# A minibinder at the strand edge of methyltransferase H

An arginine juts from a helix beside an exposed β-strand of ribosomal RNA large subunit methyltransferase H, from Gammaproteobacteria. With its basic neighbors, it formed one side of the site for a 79-residue minibinder.

Target: MKVRLLVIGTRPDDWVRDAVALYLARLPAHLKPELVEIPLSLRSSGGDPAIAKAKEGQRILQRLKPGDFVVALDERGKGWSSVELAREVERWQNHQPSVALVIGGPEGLSDDVIHRADQSWSLSALVFPHGLARVIVVEQLYRAWTILQGHPYHKI

Starting binder: MSVEDLEGEEVEVEYENGKPSKVYLVDDDEEYGVWIDKDGNLYVEKDDKKYKVSPKDRDKAMELVRKALEKVEAEEASQ

The two are predicted to dock like this:
């Protein structure tokens, strides 16, 4: 299995970059995502948020491969527990040669990306600081892995 | 496709594992993507169509990418 993590937003704060690197280094090779950072659209113009969202969505779609199993990070998605996420990760490992996790910009994912997605995952009802979602995703992938392996990290 | 057709008013950069992987050249209502594959081939993308850059145009296209990256660095320094 190959995993990619497509995020809208480039050059995150140092603490975000360091935290992502920490959990990437702990993931097994088949769950370690390649990180693709896609720039925000029309950032300097104060342009229409709907246009920016649509452009960002097209950039995501251009980066997706036809055989990708696409998991969209979307507030309307499934609110998985750590155990439920581990079950989904196990299903991915058994059935999917390629998984793409996608995180939208400030306005969320476009309808075209949501329509392309095979699954939708809601991290929380909470509002997060800029860039934190990618940290949560890689940490939760590691936690799911430790549940599948019986490693004590996952203890609640 | 001529490399001069690739000039845009705004530039934005996509990164893969911390390295530049694609440069967006943006003009009001149009956007071109320029990237390099694993074999060193340079591509231009517009409207979901991909065009391979000929070997003779590669040096000019790479210079446009270099200038775009410098422009993005300069813009980020002003933020």
């Amino acid at each position: 299995m190959k995993v990619r993590l497509l995020v809208i937003g480039t050059r995150p704060d140092d603490w975000v970059r360091d935290a992502v690197a920490l959990y990437l280094a702990r993931l097994p090779a088949h769950l370690k995502p390649e990180l693709v950072e896609i720039p925000l659209s029309l950032r300097s113009s104060g342009g229409d948020p709907a246009i920016a969202k649509a452009k960002e969505g097209q950039r995501i779609l251009q980066r997706l491969k036809p055989g990708d199993f696409v998991v969209a990070l979307d507030e309307r998605g499934k609110g998985w527990s750590s155990v439920e996420l581990a079950r989904e990760v196990e299903r991915w490992q058994n059935h999917q040669p390629s998984v793409a996790l996608v995180i939208g910009g400030p306005e969320g994912l476009s309808d075209d990306v949501i329509h392309r997605a095979d699954q939708s995952w809601s991290l929380s009802a909470l509002v997060f600081p800029h860039g934190l979602a990618r940290v949560i995703v890689v940490e939760q992938l590691y936690r799911a892995w430790t549940i599948l392996q019986g490693h004590p990290y996952h203890k609640i | 496709m001529s490399v001069e057709d690739l000039e845009g008013e705004e530039v934005e950069v996509e990164y893969e594992n911390g390295k530049p992987s694609k440069v967006y050249l943006v003009d009001d209502d149009e956007e071109y993507g320029v990237w390099i594959d694993k074999d060193g081939n340079l591509y231009v993308e517009k409207d979901d169509k991909k065009y391979k850059v000929s070997p003779k145009d590669r040096d000019k296209a790479m210079e446009l990418v270099r200038k775009a990256l410098e422009k993005v660095e300069a813009e980020e320094a002003s933020q």

That arginine was the target's Arg63, close to Lys55, Arg59 and Gln62. The target strand ran from Glu34 to Ile38 and led into a loop beginning at Pro39, while another loop supplied Thr10 and Arg11.

All structures and binding outcomes here were computed, not measured. In each trial, a script made substitutions in the parent, the best design up to that point.

## The binder's sheet and the target helix

Trial 1 combined K22R and Y24W, and the variant lost to the parent on predicted affinity. The binder's Lys22 had hydrogen-bonded to the target's Gln62, and its Tyr24 had rested against Pro39 and Arg59. Tryptophan may have been too bulky there, but the variant had no reliable pose to check.

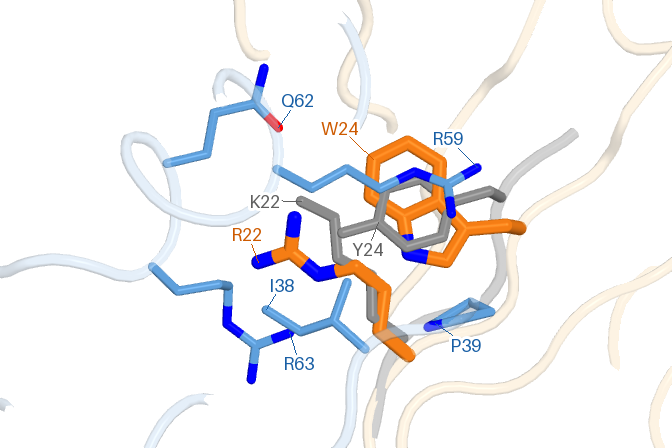
Y24W and K22R near the target's Pro39, Arg59, Gln62 and Arg63, with old side chains gray, new ones orange and target residues blue. Only one of the repeated predictions is pictured each time, with dashes for its possible hydrogen bonds; some don't hold up in repeat predictions, and the text doesn't count them.

With E16T and V26I in trial 2, the complex was predicted to be tighter. The binder's Glu16 had formed a salt bridge with the target's Arg63 but sat near the like-charged Glu34. Threonine, neutral and comfortable in strands, packed against Glu34 instead. On the binder's second strand, Val26 had only grazed the target's Lys55 and Arg59, whereas Ile26 met Ser44. Either substitution could have helped, and both were carried forward.

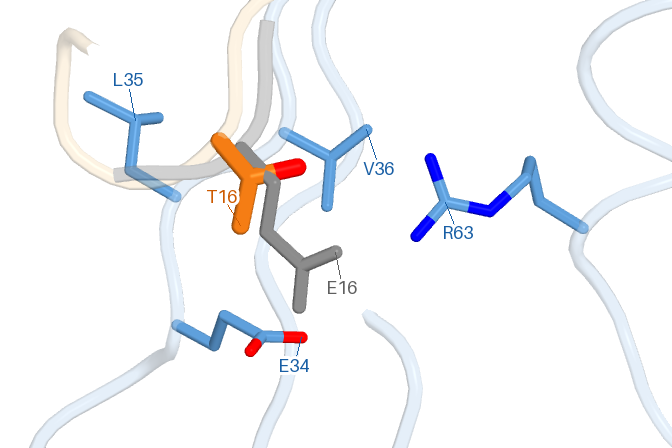
E16T beside the target's Glu34, Leu35, Val36 and Arg63.

In trial 3, there was reason to expect much weaker binding from E10M, V13F, Y24G and E75Q. The binder's Glu10 had touched the target's Ser44, Val13 had skimmed the strand edge, and Glu75 had paired with Arg43. Glycine removed the ring that had covered the target's Pro39 and Arg59, a plausible cost, though no dependable pose emerged.

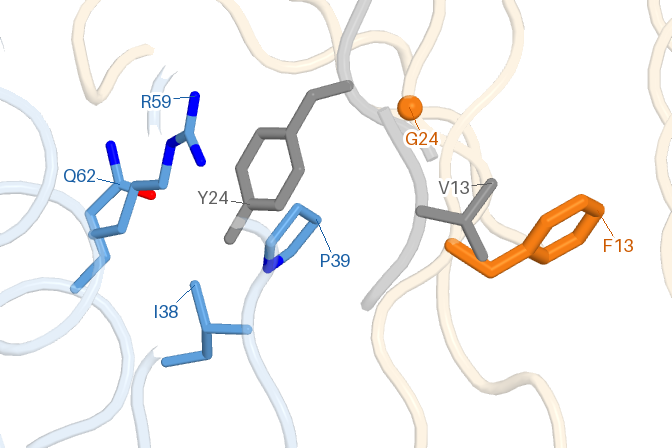
V13F and Y24G with the target's Ile38, Pro39, Arg59 and Gln62.

## The strand edge and its flanks

The V13Y and N17M variant of trial 4 fell far behind the parent on predicted affinity. The binder's Asn17 had hydrogen-bonded to the target's Leu35 through both backbone and side chain. Methionine cannot replace that side-chain bond, and tyrosine may have crowded position 13. Without a credible pose, both explanations remained inferences.

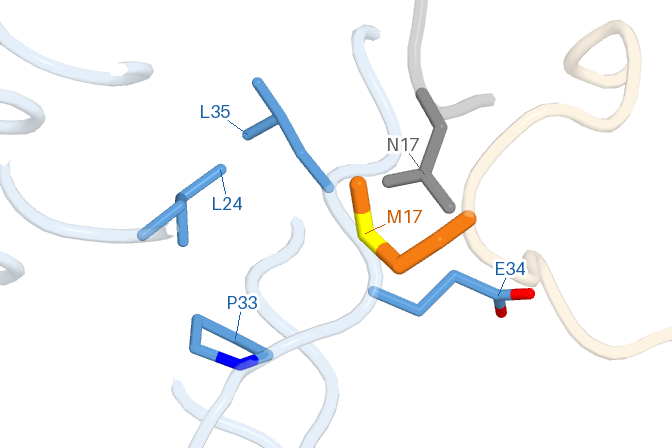
N17M, with the variant laid onto the earlier design's pose, near the target's Pro33, Glu34 and Leu35.

Trial 5 introduced E31N and E75P, and the modelled complex was far looser. The binder's Glu31 and Glu75 had formed salt bridges with the target's Arg59 and Arg43, respectively, and neither replacement kept a steady contact. Binder Glu12 also lost a hydrogen bond to target Ser44. Besides removing a charge, proline may have disturbed the binder's helix.

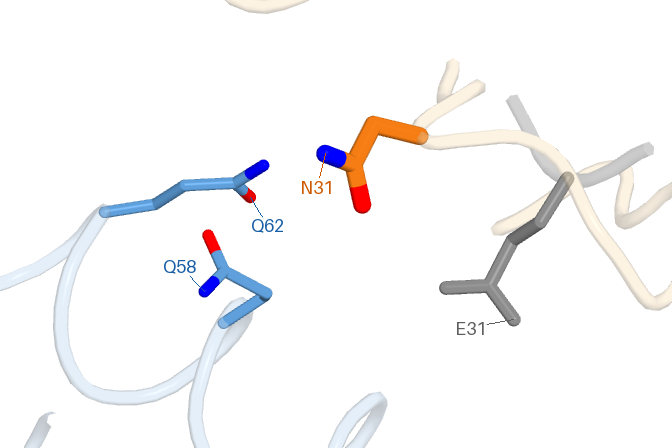
E31N, with the old binder laid onto the new pose, near the target's Gln58 and Gln62.

Y15F and E31S, in trial 6, were expected to weaken binding greatly. Like tyrosine, the binder's Phe15 packed on the target's Thr10 and paired its backbone with Glu37. Ser31, however, hardly reached Arg59. The binder gained a hydrogen bond from Asp48 to the target's Gln62 but lost contacts with Ser44, Arg63 and Arg43. The missing charge at position 31 was the more obvious suspect, although the lost tyrosine hydroxyl could not be excluded.

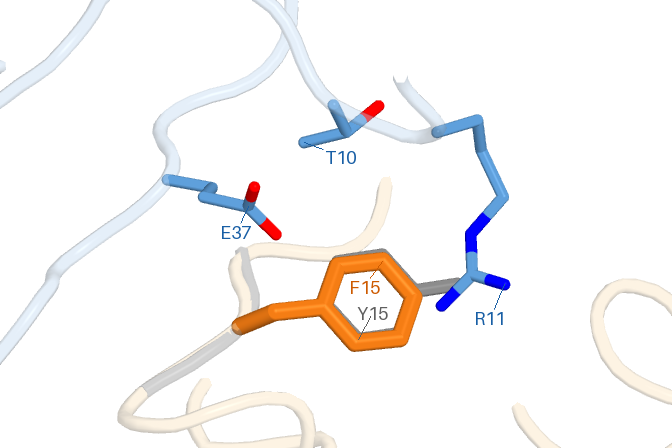
Y15F beside the target's Thr10, Arg11 and Glu37.

## Around the proline loop

In trial 7, the M1F and E12K variant roughly tied with the parent on predicted affinity and was not kept. Binder position 1 had no lasting contact either way. Lys12 still packed on the target's Pro39, but gave up glutamate's bonds to Ser44 and Arg59 and approached the like-charged Arg43. Binder Glu75 lost its salt bridge, and Glu14 its packing on target Arg63. The tie suggested that neither Glu12 nor the Glu75 bridge was essential.

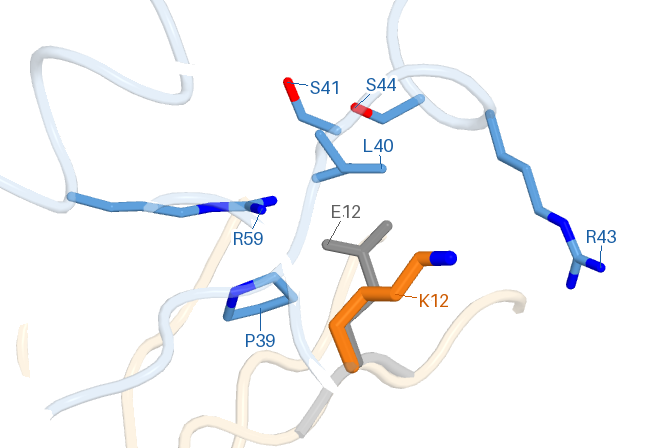
E12K among the target's Pro39, Arg43, Ser44 and Arg59.

The complex bearing V11F and E12W in trial 8 was computed to be much looser, with no trustworthy pose. The binder's Val11 had only brushed the target's Arg43, while Glu12 had lain against Pro39. Since lysine had been tolerated at position 12, aromatic bulk seemed a likelier problem than lost charge.

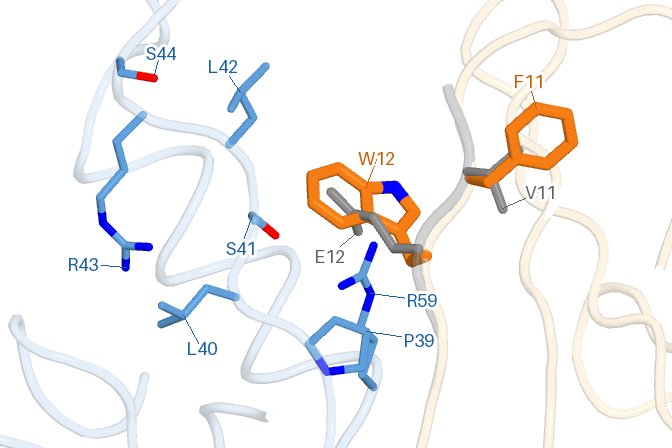
E12W and V11F by the target loop from Pro39 to Ser44, and Arg59.

## Both ends of the paired strand

Trial 9 brought E10L, Y15R, E76R and Q79K, with much weaker binding expected and no convincing pose. The binder's Glu10 had touched the target's Ser44, Tyr15 had packed on Thr10, and Glu76 had formed a salt bridge with Arg11. Binder Gln79 had made no steady contact. All four substitutions made the binder more positive, probably a poor match for an arginine-rich site.

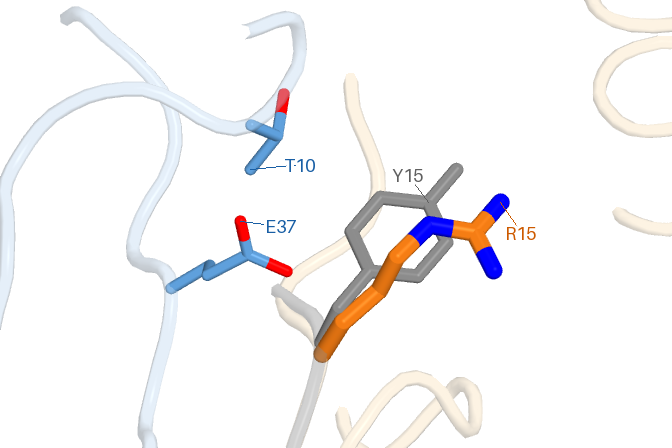
Y15R next to the target's Thr10 and Glu37.

The T16E and R66E variant of trial 10 trailed the parent on predicted affinity. Restoring the binder's Glu16 recovered the salt bridge to the target's Arg63, along with the unfavorable approach to Glu34. Binder position 66 stayed out of the interface. Elsewhere, binder Glu31 gained a bridge to target Lys55, and Glu45 left Gln62. Echoing trial 2, this suggested that repulsion at position 16 outweighed the bridge.

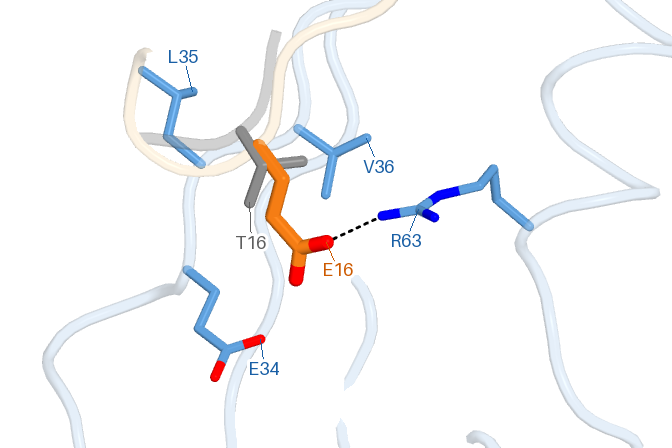
T16E with the target's Glu34, Val36 and Arg63.

With E10S, V13Q, E31D and E75D in trial 11, the predicted complex was far looser and its pose uncertain. The binder's Glu10 had met the target's Ser44, and Val13 had lightly touched the strand edge. Aspartate kept the charge at binder positions 31 and 75 but may have been too short to reach Arg59 and Arg43. Losing the strand-favoring valine could also have mattered.

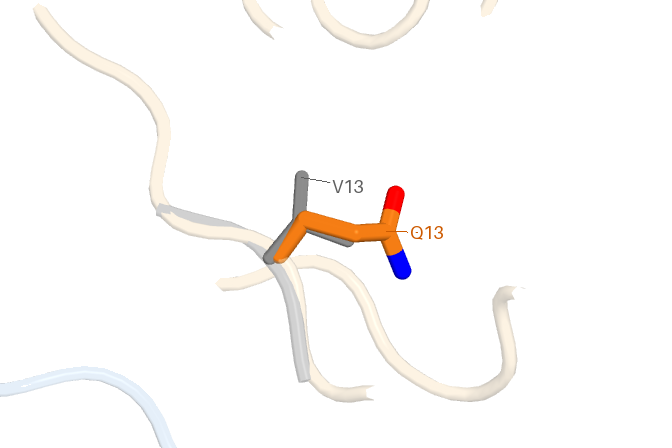
V13Q, with no target residue close enough to be drawn.

## Arg63 and the neighboring contacts

In trial 12, there was reason to expect stronger binding from E14S and K22R. The binder's Glu14 had packed on the target's Val36, Ile38 and Arg63, forming a salt bridge with the last. The smaller Ser14 hydrogen-bonded to Arg63 and to the backbone of Glu37, perhaps reinforcing the strand pairing.

The binder's Lys22 had by then only grazed the target's Gln62, whereas Arg22 packed against Arg63 despite their like charges, as flat guanidinium groups can. Binder Ser21 also gained a hydrogen bond to Arg63, while Glu12 lost its bond to Ser44. Both substitutions were kept, casting suspicion on Y24W in trial 1, although that parent was different.

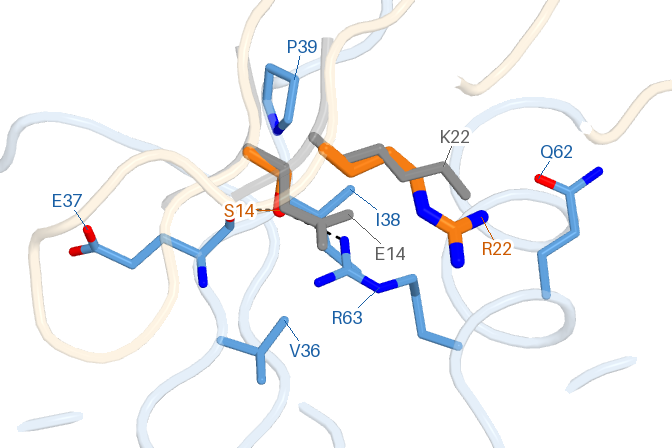
E14S and K22R around the target's Val36, Glu37, Ile38 and Arg63.

Trial 13's variant, with E12Q, Y15W, E45R and E76D, lost heavily on predicted affinity and had no reliable pose. These binder positions had contacted the target's Pro39 and Arg59, Thr10 and Glu37, Gln62, and Arg11, respectively. A larger ring at position 15 or a positive charge facing the basic helix might have been responsible.

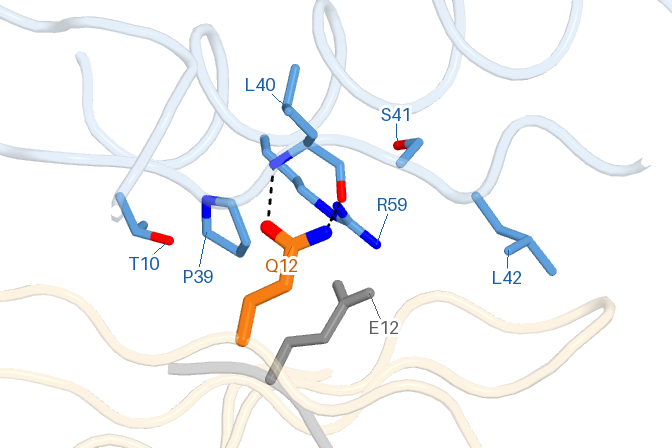
E12Q near the target's Thr10, Pro39, Leu42 and Arg59.

R22W and E76W, in trial 14, gave a looser modelled complex. The binder's tryptophans still packed on the target's Arg63 and Arg11, respectively, but the salt bridge to Arg11 was gone. Binder Tyr24 gained a hydrogen bond to Arg63, and Glu45 lost touch with Gln62. Packing apparently did not make up for the lost interactions.

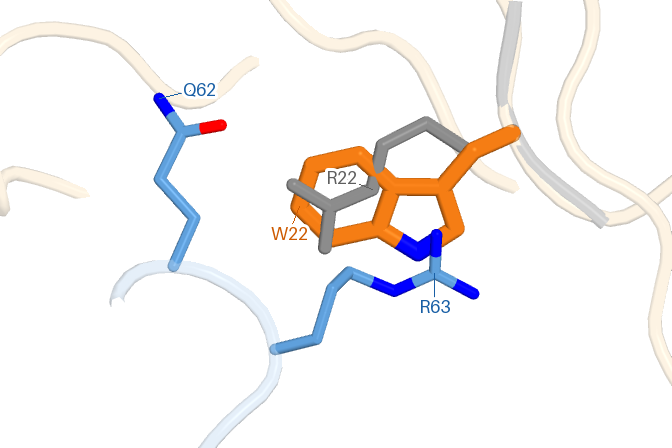
R22W beside the target's Gln62 and Arg63.

## The target's loops

Y15G and E76R were expected to make binding far weaker in trial 15, and no pose was dependable. Glycine removed the binder ring that had covered the target's Thr10 and may have loosened the backbone paired with Glu37. Arginine replaced the acidic partner of the target's Arg11 with a like charge.

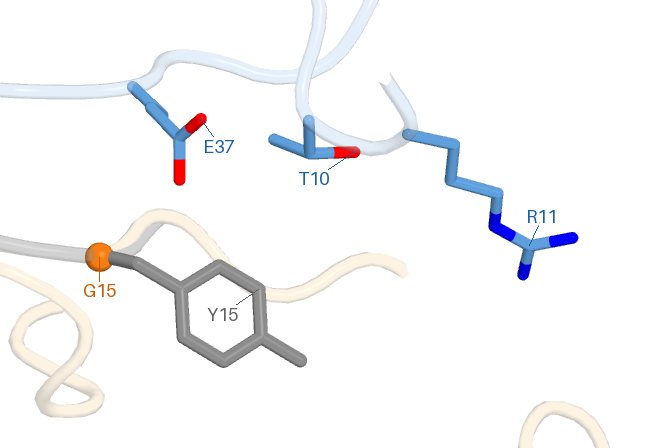
Y15G with the target's Thr10, Arg11 and Glu37.

Trial 16 combined M1F, E10Q, E12A and I36Q, and the variant beat the parent on predicted affinity. The binder's Glu10 no longer had a steady contact, but Gln10 packed on the target's Leu42. Ala12 gave up the salt bridge to Arg59 yet still met Pro39, again suggesting that packing mattered more than charge there. Binder positions 1 and 36 made no steady target contacts, though indirect effects were possible. All four substitutions were kept.

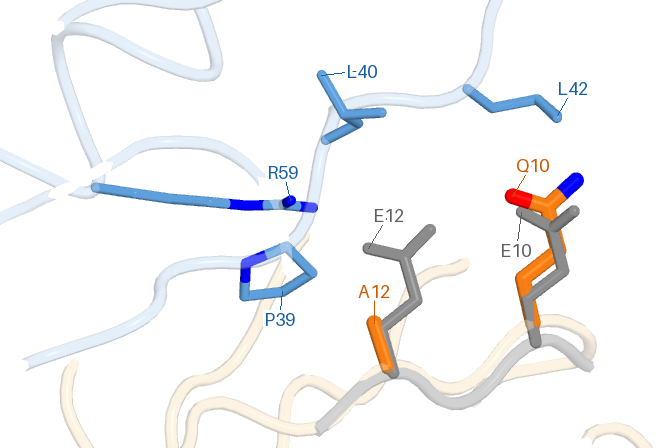
E12A and E10Q by the target's Pro39, Leu40, Leu42 and Arg59.

## What the target wants

The best design overall came from trial 16 and carried M1F, E10Q, E12A, E14S, E16T, K22R, V26I and I36Q. Its interface was confidently modelled, and its predicted binding was far stronger than the starting binder's.

Final binder: FSVEDLEGEQVAVSYTNGKPSRVYLIDDDEEYGVWQDKDGNLYVEKDDKKYKVSPKDRDKAMELVRKALEKVEAEEASQ

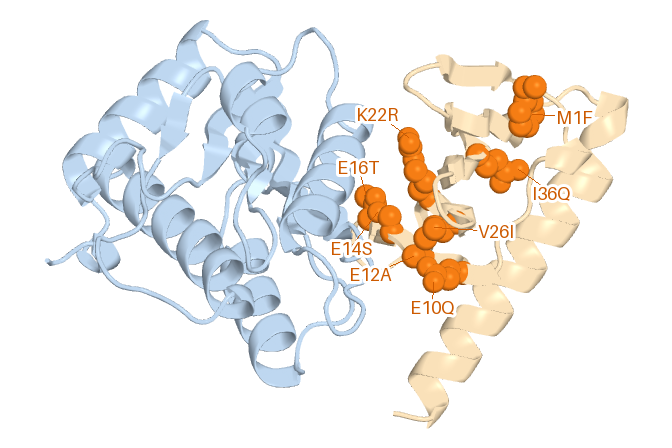
The final complex, with the target pale blue, the binder pale orange and side chains that differ from the start as orange spheres.

The predictions favored a binder strand paired with the target's Leu35 and Glu37 through the backbones of Asn17 and Tyr15. Along it, they favored modest, neutral side chains: Gln10 against Leu42, Ala12 against Pro39, Ser14 bonding to Glu37 and Arg63, and Thr16 beside Glu34.

Around that strand, the favored binder kept Tyr15 on the target's Thr10, Tyr24 on Pro39 and Arg59, and Ser21 and Arg22 at Arg63. Its glutamates at positions 31, 45 and 76 met Arg59, Gln62 and Arg11, respectively.

Because substitutions always came in groups, the warnings apply to individual positions only by inference. The predictions disfavored an acid facing the target's Glu34, aromatic bulk at binder positions 11 to 13, replacing Tyr15, Asn17 or Tyr24, shortening or neutralizing Glu31, and a positive charge opposite the target's Arg11.